Minibinder mutations against a W2 domain protein

The target is a W2 domain-containing protein from the Pentapetalae, a group of flowering plants, and the sequence may cover only one domain. Its site is mostly helical, with a loop at one edge, and mixes nonpolar side chains with lysines and glutamates. All structures and outcomes here are computed predictions, not assay results.

Target: MVMLSTNEEKAKSAKKSPEREKKSELKAAQNGSKSRDPHEKLVDEIKEYLDKGSSANQLKSFLGSCSGSSQEIMNALFEALFKGVGKGFAKEVVKKKNYLAVATQEDGSQMVLLRAIEFLCGKPIPQAVKEVALVLKALYDNDVLEEEFVLEWYQQGLRGDNKNSQIWKNVKPFIEWLKSAESESEEE

Starting binder, 67 residues: QERRERLRLELEARALMRMYELMMEILAEDEEMTEEEKEALRAEFAEIFPELFEAMFEQFREEARRQ

The predicted pose of the binder on its target:
């Protein structure tokens, strides 16, 4: 047990959040830059695990051991799966759908996945936003995403803090397809 | 049963074609896409939905024959 604020420093006590003590102690000059971003560390950890050739069930167990909220873990998982993918983003999503499927088995996790897709399409992978309608159609066809949550996510997105994102325009063809299919189904 | 499945496939292909067309229209208006990027996306679409893509072509051929 150590209260090592040796030379206390420079930490970023940016939150009076107590108790955890400083283990993260500082190694004084680890400054490189921002290689200490918790999101990037989680992405790297998941990607390292995936590079071992893990199965979807093994990945699910590993994710249960990761630190962070469900949203933080899903954001990192989605980026770890698809970082660096250029052309063929939707095809790569279809190829890896089983990893997404095991990660969306709990209540509420489909909204978490949709928000992770929204996060990735915002900045880290610019090509993702161009293919997002195709991605969602493929995940819907493969039972990873259900209509109710897609429509809820879309409506919230049009009125939320991220409403000016290009994603809402780009997903609209899929949203229209989805609404049209339901209309025909109800008439039967 | 076979006739019912063919009709369902035809309806799905029409809906998918509308989605594809609207998707390409939006991308052409709001993003600068080269012809190479458009062709790559079209090829990806055909690869992900091969049965529906083939049904789309068959419907085009059938309609052209009637015209």
């Amino acid at each position: 047990m150590v209260m090592l604020s040796t030379n206390e420093e420079k930490a970023k006590s940016a939150k009076k959040s107590p108790e955890r003590e400083k283990k993260s102690e500082l190694k004084a000059a680890q400054n490189g830059s921002k290689s200490r971003d918790p999101h990037e560390k989680l992405v790297d950890e998941i990607k390292e695990y995936l590079d071992k050739g893990s199965s979807a069930n093994q990945l699910k167990s590993f994710l249960g051991s990761c630190s962070g909220s469900s949203q933080e873990i899903m954001n990192a998982l989605f980026e770890a799966l698809f970082k660096g993918v250029g052309k063929g983003f939707a095809k790569e999503v279809v190829k890896k759908k089983n990893y997404l499927a095991v990660a969306t088995q709990e209540d509420g996790s489909q909204m978490v996945l949709l928000r992770a897709i929204e996060f990735l399409c915002g900045k880290p992978i610019p090509q993702a936003v161009k293919e997002v309608a195709l991605v969602l159609k493929a995940l819907y066809d493969n039972d990873v995403l259900e209509e109710e949550f897609v429509l809820e996510w879309y409506q919230q997105g049009l009125r939320g803090d991220n409403k000016n994102s290009q994603i809402w325009k780009n997903v609209k063809p899929f949203i229209e397809w989805l609404k049209s299919a339901e209309s025909e189904s109800e008439e039967e | 049963q076979e006739r019912r499945e063919r009709l369902r496939l035809e309806l799905e292909a029409r809906a998918l074609m509308r989605m594809y067309e609207l998707m390409m229209e939006i991308l052409a208006e709001d993003e600068e896409m080269t012809e190479e990027e458009k062709e790559a996306l079209r090829a990806e679409f055909a690869e992900i939905f091969p049965e529906l893509f083939e049904a789309m072509f068959e419907q085009f051929r059938e309609e052209a024959r009637r015209q």

The starting binder meets the target through two helices and the loop between them, and is the first running best. Mutations always refer to the binder.

The first design is E44D/F49A, both in helix 2. Glu44 hydrogen bonds to the target backbone from Phe89 to Lys91, and Phe49 rests against target Leu134 and Lys137. For this variant, predicted binding deteriorates. Asp44 loses the hydrogen bonds but stays near the like-charged target Glu131, while Ala49 makes no lasting contact. Either shortening could be responsible, and neither is kept.

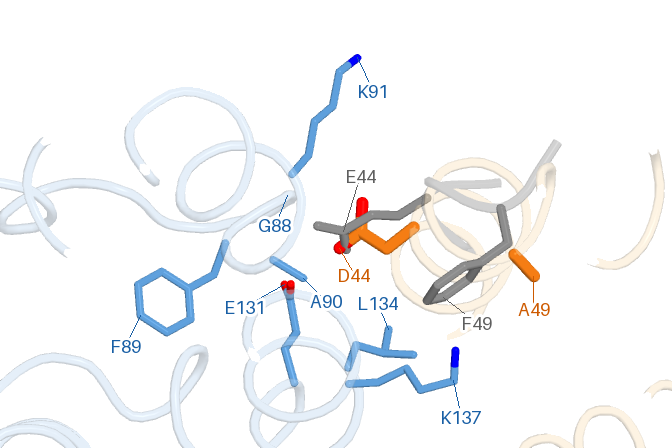
E44D/F49A near target Gly88 to Lys91, Leu134 and Lys137, with old side chains gray, new ones orange and target residues blue. Each close-up shows one of several predicted models, with close polar atoms joined by dashes; the text goes by what most predictions agree on, which may be fewer bonds.

E31G/E44H changes loop residue Glu31, which touches target Lys130, and the backbone-bonding Glu44. This binder is expected to bind far less avidly than the running best. Gly31 leaves Lys130, and His44 touches target Gly88, Ala90 and Lys91 without hydrogen bonding. Lost bonds and a floppier loop may both contribute. The pair is dropped.

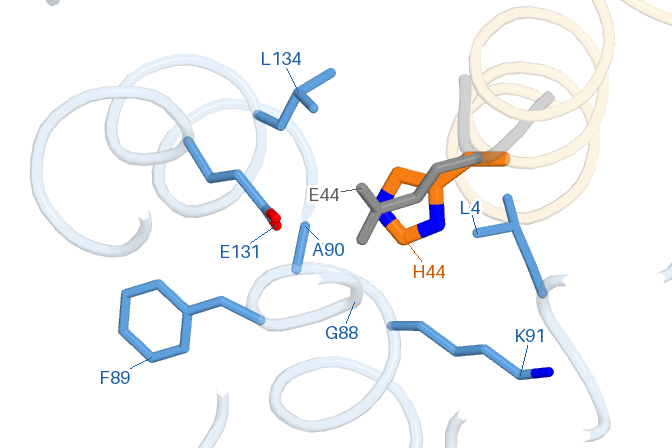
E44H beside target Gly88 to Lys91, Glu131 and Leu134.

E12Y/E44D pairs the aspartate substitution with a change at helix 1 residue Glu12, which has no stable target contact. The predicted outcome is a tighter binder, and it becomes the running best. The pose shifts, Tyr12 lies against target Ala181 and hydrogen bonds to its backbone, and Asp44 touches target Lys87. The longer reach of tyrosine may help, though its effect is not isolated. The Glu44 hydrogen bonds are evidently dispensable here.

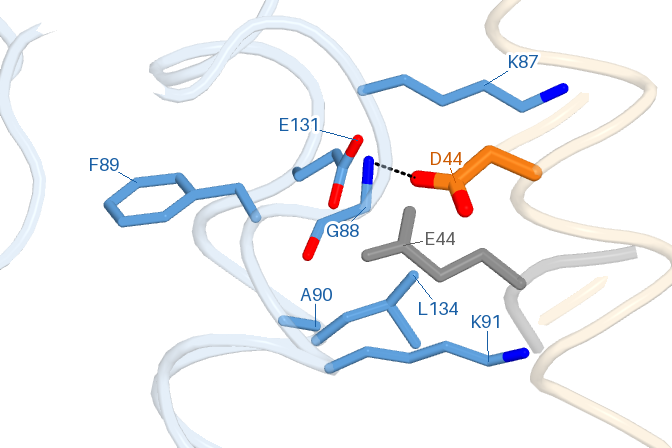
E44D with target Lys87 to Lys91, Glu131 and Leu134.

L41F/E47Q alters helix 2, where Leu41 sits against target Gln127, Lys130 and Glu131, and Glu47 forms a salt bridge with target Lys91. With these mutations, the modelled grip is much worse. Phe41 retains only Lys130, and neutral Gln47 loses Lys91. A poorly fitting ring and the missing charge pair are both plausible causes. The running best stands.

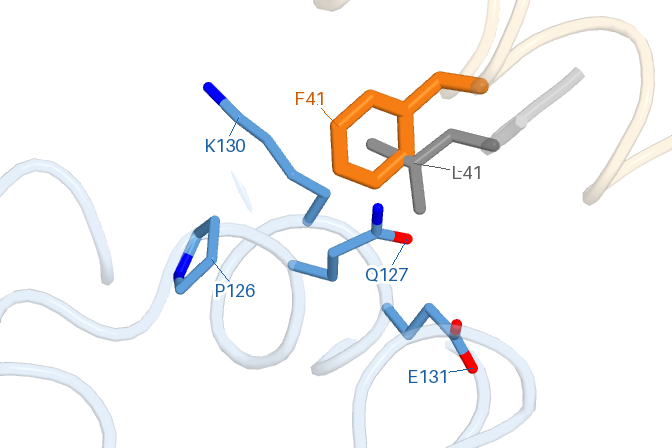
L41F next to target Pro126, Gln127, Lys130 and Glu131.

In M19S/A43V, helix 1 residue Met19 starts out nestled among target Ala133, Pro173, Phe174 and Trp177, while Ala43 in helix 2 has no steady partner. Engineered into the running best, the pair greatly loosens predicted binding and is discarded. The binder takes a different pose, with Ser19 out of contact and Val43 on target Lys87 and Gly88. A small polar serine probably cannot fill the hydrophobic patch that methionine covers.

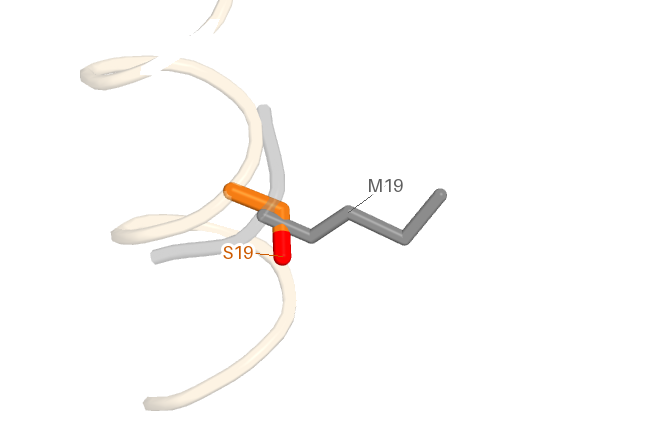
M19S, with the old binder laid onto the new pose and no target residue near enough to draw.

L11R/A40D changes helix 1 residue Leu11, which leans on target Glu184, and helix 2 residue Ala40, which grazes target Lys87. For this variant, computed binding deteriorates, so it is set aside. Arg11 forms a salt bridge with target Glu188 and Asp40 with Lys87, but the pose shifts. Binder Tyr12 leaves Ala181 and binder Met23 leaves Leu134, losses that may outweigh exposed charge pairs.

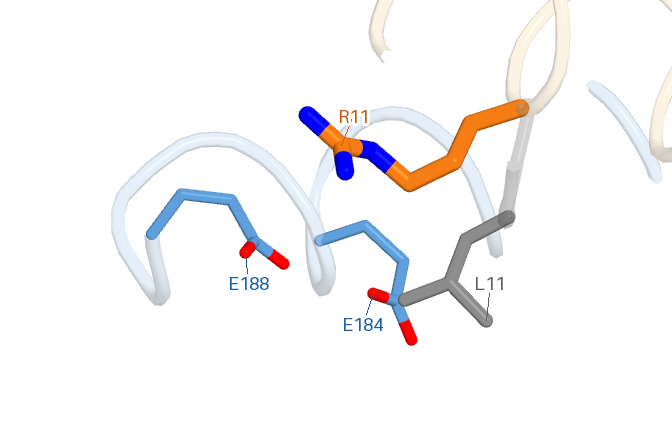
L11R with target Glu184 and Glu188.

L16I/M33Q replaces Leu16, in helix 1 against target Trp177, and Met33, in the loop against target Lys130. The model has this binder binding far less avidly than the running best, which stays. Ile16 touches Trp177 and Lys137, Gln33 only brushes Lys130, and the shifted pose takes binder Met19 off Ala133. Isoleucine's branching near the backbone or glutamine's polarity may disturb the fit.

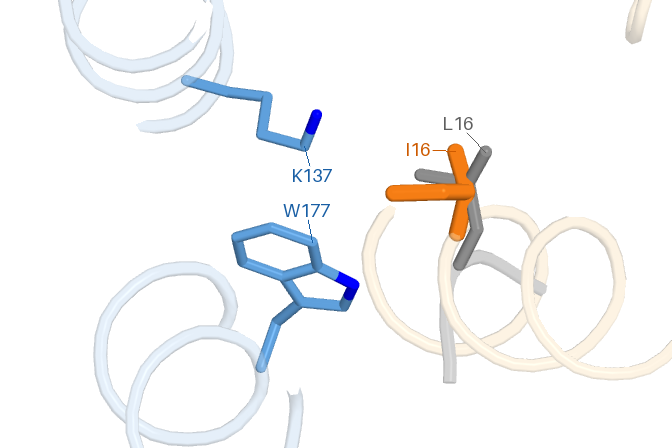
L16I beside target Lys137 and Trp177.

L11Y/I26V changes two helix 1 residues, Leu11 on target Glu184 and Ile26 on target Lys169 and Pro173. The prediction is on par with the running best, and the pair is not adopted. Tyr11 adds a hydrogen bond to the backbone of target Ser180, while the shorter Val26 trades Pro173 for Asn170. Gain and loss may cancel.

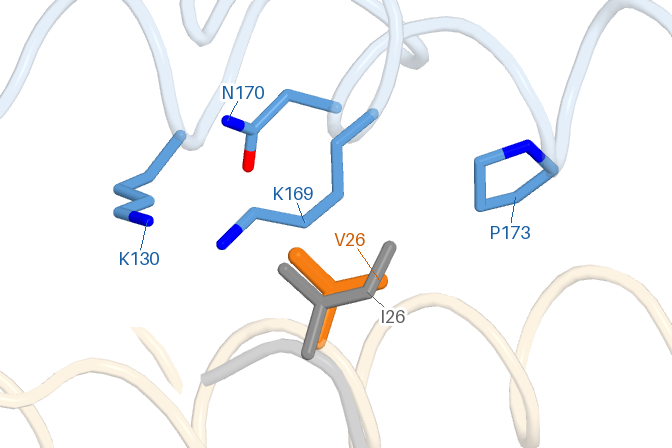
I26V among target Lys130, Lys169, Asn170 and Pro173.

L22M/I26L involves Ile26 and its helix 1 neighbor Leu22, which also touches target Pro173. With these mutations, the binder is predicted to grip better and becomes the running best. Met22 extends across target Lys172, Pro173 and Glu176, while Leu26 keeps Lys169 and Pro173. Flexible methionine plausibly covers more of the proline and the adjacent side-chain stems, though leucine may share the credit.

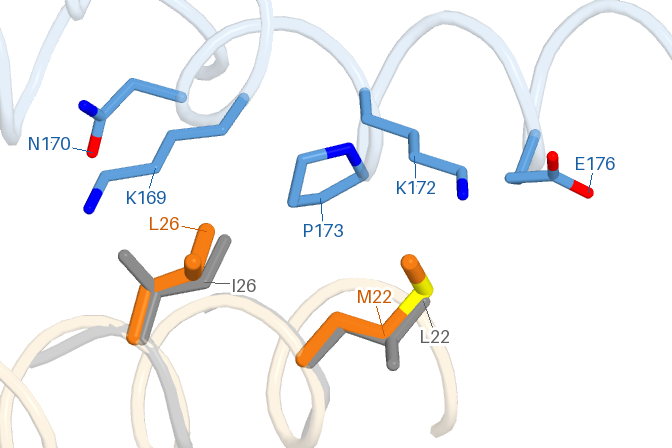
I26L/L22M against target Lys169, Lys172, Pro173 and Glu176.

M33L/A40S changes Met33, now lying along target Pro126, Gln127 and Lys130, and Ala40, now without a steady contact. Introducing the pair preserves predicted binding, and the running best is unchanged. Leu33 has the same partners as methionine, and Ser40 just reaches target Lys87. Either nonpolar side chain seems adequate in the loop.

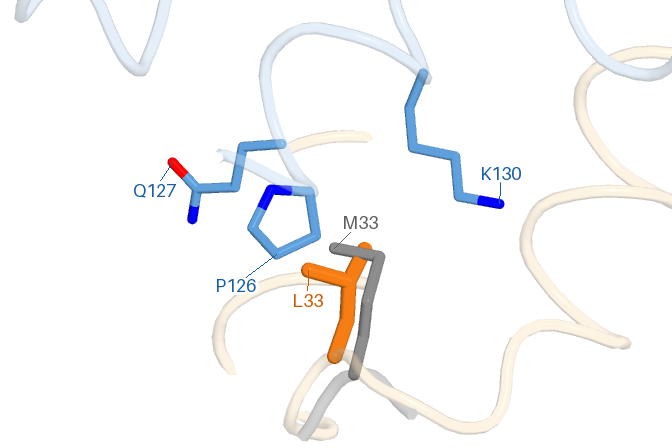
M33L beside target Pro126, Gln127 and Lys130.

E5I/L11R alters early helix 1, where Glu5 has no stable target contact and Leu11 touches target Glu184. For this variant, predicted binding improves, and both mutations are carried forward. Ile5 finds no partner, while Arg11 hydrogen bonds to the backbone of target Ser183. Both changes make the binder less negative near an acidic target stretch, which may help. Arginine also appeared in the weaker L11R/A40D, so any benefit probably depends on context.

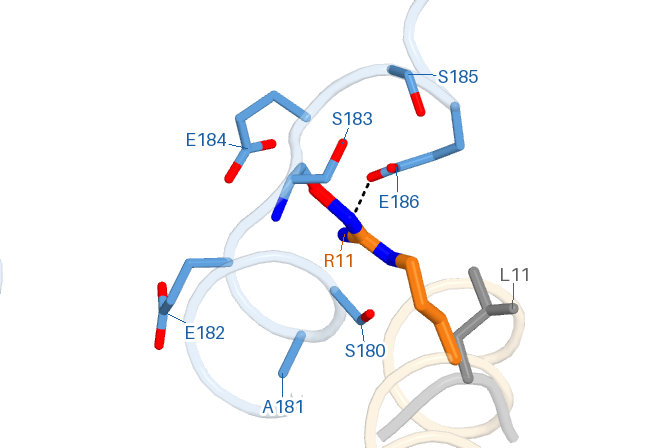
L11R along target Ser180 to Glu186.

A15V/D30M changes helix 1 residue Ala15, close against target Trp177 and Ala181, and loop residue Asp30, salt-bridged to target Lys130. This binder is expected to bind far less avidly than the running best and is dropped. Val15 keeps only Trp177, Met30 moves to target Gln166, and the pose shifts, taking binder Leu16 off Trp177. Valine may crowd a tight junction just as the loop loses its charge anchor.

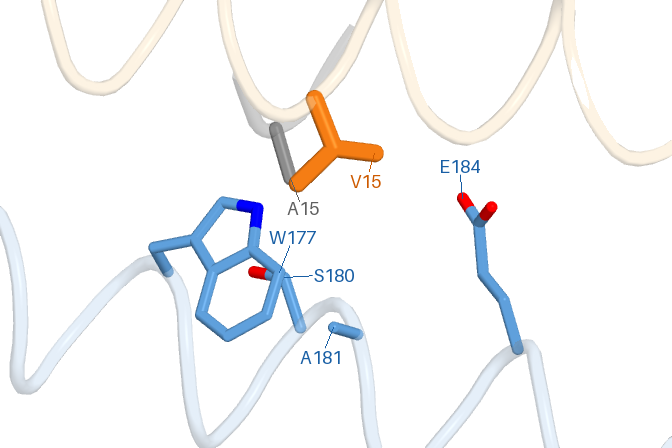
A15V with target Trp177, Ser180, Ala181 and Glu184.

A40S/D44Y returns to helix 2, where Ala40 skims target Lys87 and Asp44 sits near the like-charged target Glu131. The computed outcome is level with the running best, which is retained. Ser40 hydrogen bonds to Lys87, and Tyr44 spreads over target Lys87, Gly88, Lys91 and Glu131. The contacts do not explain the lack of gain.

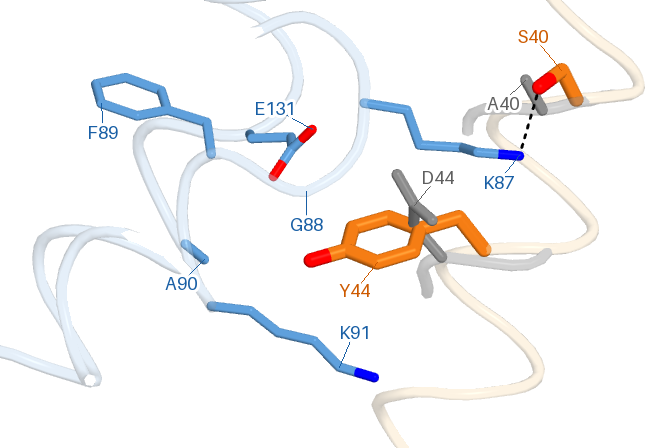
D44Y/A40S near target Lys87 to Lys91 and Glu131.

M23Q/L27D changes helix 1 residues Met23, on target Ala133, Leu134 and Pro173, and Leu27, lightly touching target Lys130. With this pair, the modelled grip is worse, and it is not kept. Gln23 holds only Pro173, and Asp27 forms a salt bridge with target Lys169 in a shifted pose. The new charge pair probably cannot repay the lost hydrophobic packing.

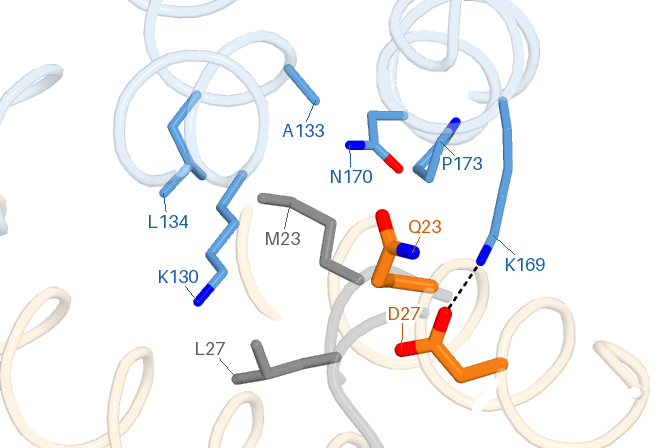
M23Q/L27D with target Lys130, Ala133, Leu134, Lys169 and Pro173.

D44Y/M56L changes Asp44, beside target Glu131, and Met56, a helix 2 residue with no steady target contact. Built into the running best, the pair leaves predicted binding about the same and is not adopted. Tyr44 covers the same residues as before and hydrogen bonds to Glu131, while Leu56 remains unengaged. Extra contact at this edge again seems to count for little.

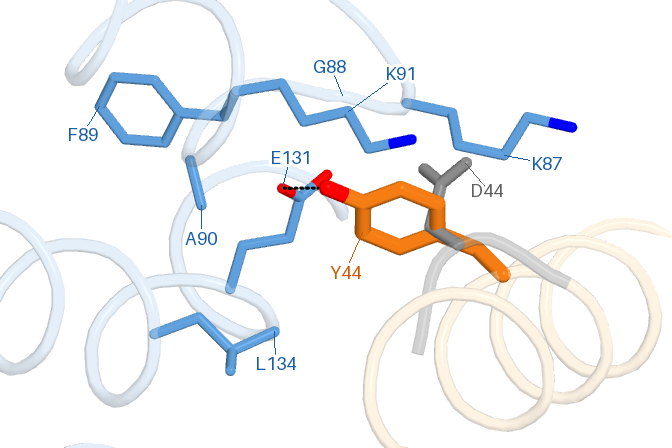
D44Y beside target Lys87 to Lys91, Glu131 and Leu134.

L26A/F49P replaces Leu26, on target Lys169 and Pro173, and Phe49, on target Leu134. For this variant, predicted binding deteriorates sharply, and it is discarded. The model cannot place the binder reliably, so no new contacts can be read. Alanine removes nonpolar bulk and proline may break helix 2, and either could be the cause.

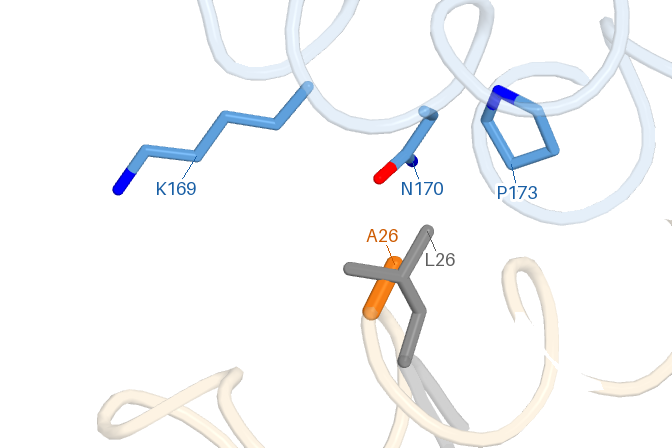
L26A with target Lys169, Asn170 and Pro173.

R18K/L26F combines a change at helix 1 residue Arg18, which has no lasting target contact, with another at Leu26, on target Lys169 and Pro173. This binder is predicted to bind less avidly than the running best and is set aside. Lys18 touches target Trp177 and hydrogen bonds to Ser180, while Phe26 trades Lys169 for Lys172. The pose shifts, and binder Ala15 and Leu16 lose their packing on Trp177. The bulky ring or the newly engaged lysine may displace the helix.

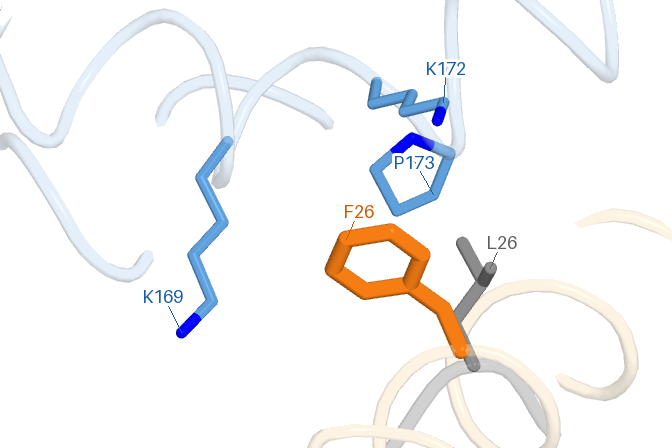
L26F near target Lys169, Lys172 and Pro173, with the old binder laid onto the new pose.

M33L/I48V changes Met33, on target Lys130, and helix 2 residue Ile48, on target Lys91 and Leu134. The predicted outcome matches the running best, which stays. Leu33 adds target Pro126 and Gln127, and Val48 loses Lys91 but keeps Leu134. Both positions appear to tolerate conservative nonpolar swaps.

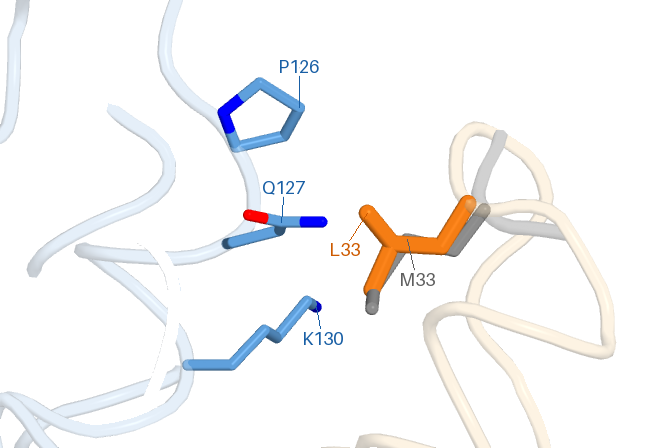
M33L against target Pro126, Gln127 and Lys130.

The overall best carries E5I/L11R/E12Y/L22M/I26L/E44D. It is predicted to bind far better than the start, with a confidently modelled interface.

Final binder: QERRIRLRLERYARALMRMYEMMMELLAEDEEMTEEEKEALRADFAEIFPELFEAMFEQFREEARRQ

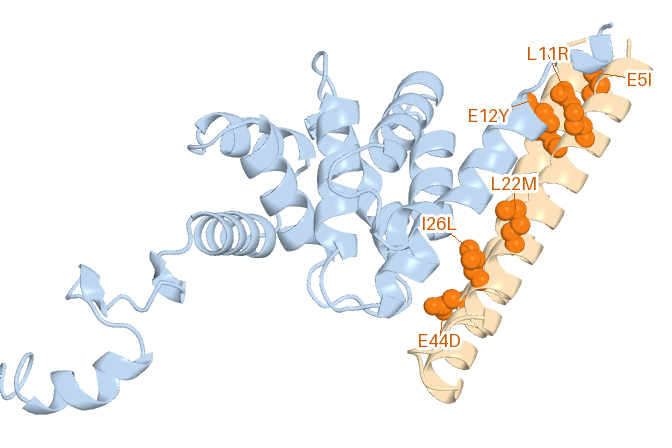
The final complex, with the target pale blue, the binder pale orange and side chains that differ from the start as orange spheres.

The predictions favor a nonpolar helix 1 face over target Ala133, Leu134, Pro173, Phe174 and Trp177. That means flexible methionines at binder positions 19, 22 and 23, leucines at 16 and 26, and a small alanine at 15. Tyr12 and Arg11 add hydrogen bonds at target Glu182 and Ser183. In helix 2, Leu41 lies along target Gln127, Lys130 and Glu131, while Phe45, Ile48 and Phe49 cover target Leu134. Acidic Asp30 and Glu47 pair with target Lys130 and Lys91. Position 44 accepts aspartate or tyrosine, and 33 accepts methionine or leucine.

Because the mutations come in pairs, single-residue lessons remain inferences. The predictions disfavor polar replacements at 19 and 23, extra bulk at 15, 26 and 41, alanine or proline at 49, and new salt bridges gained at the expense of the central packing.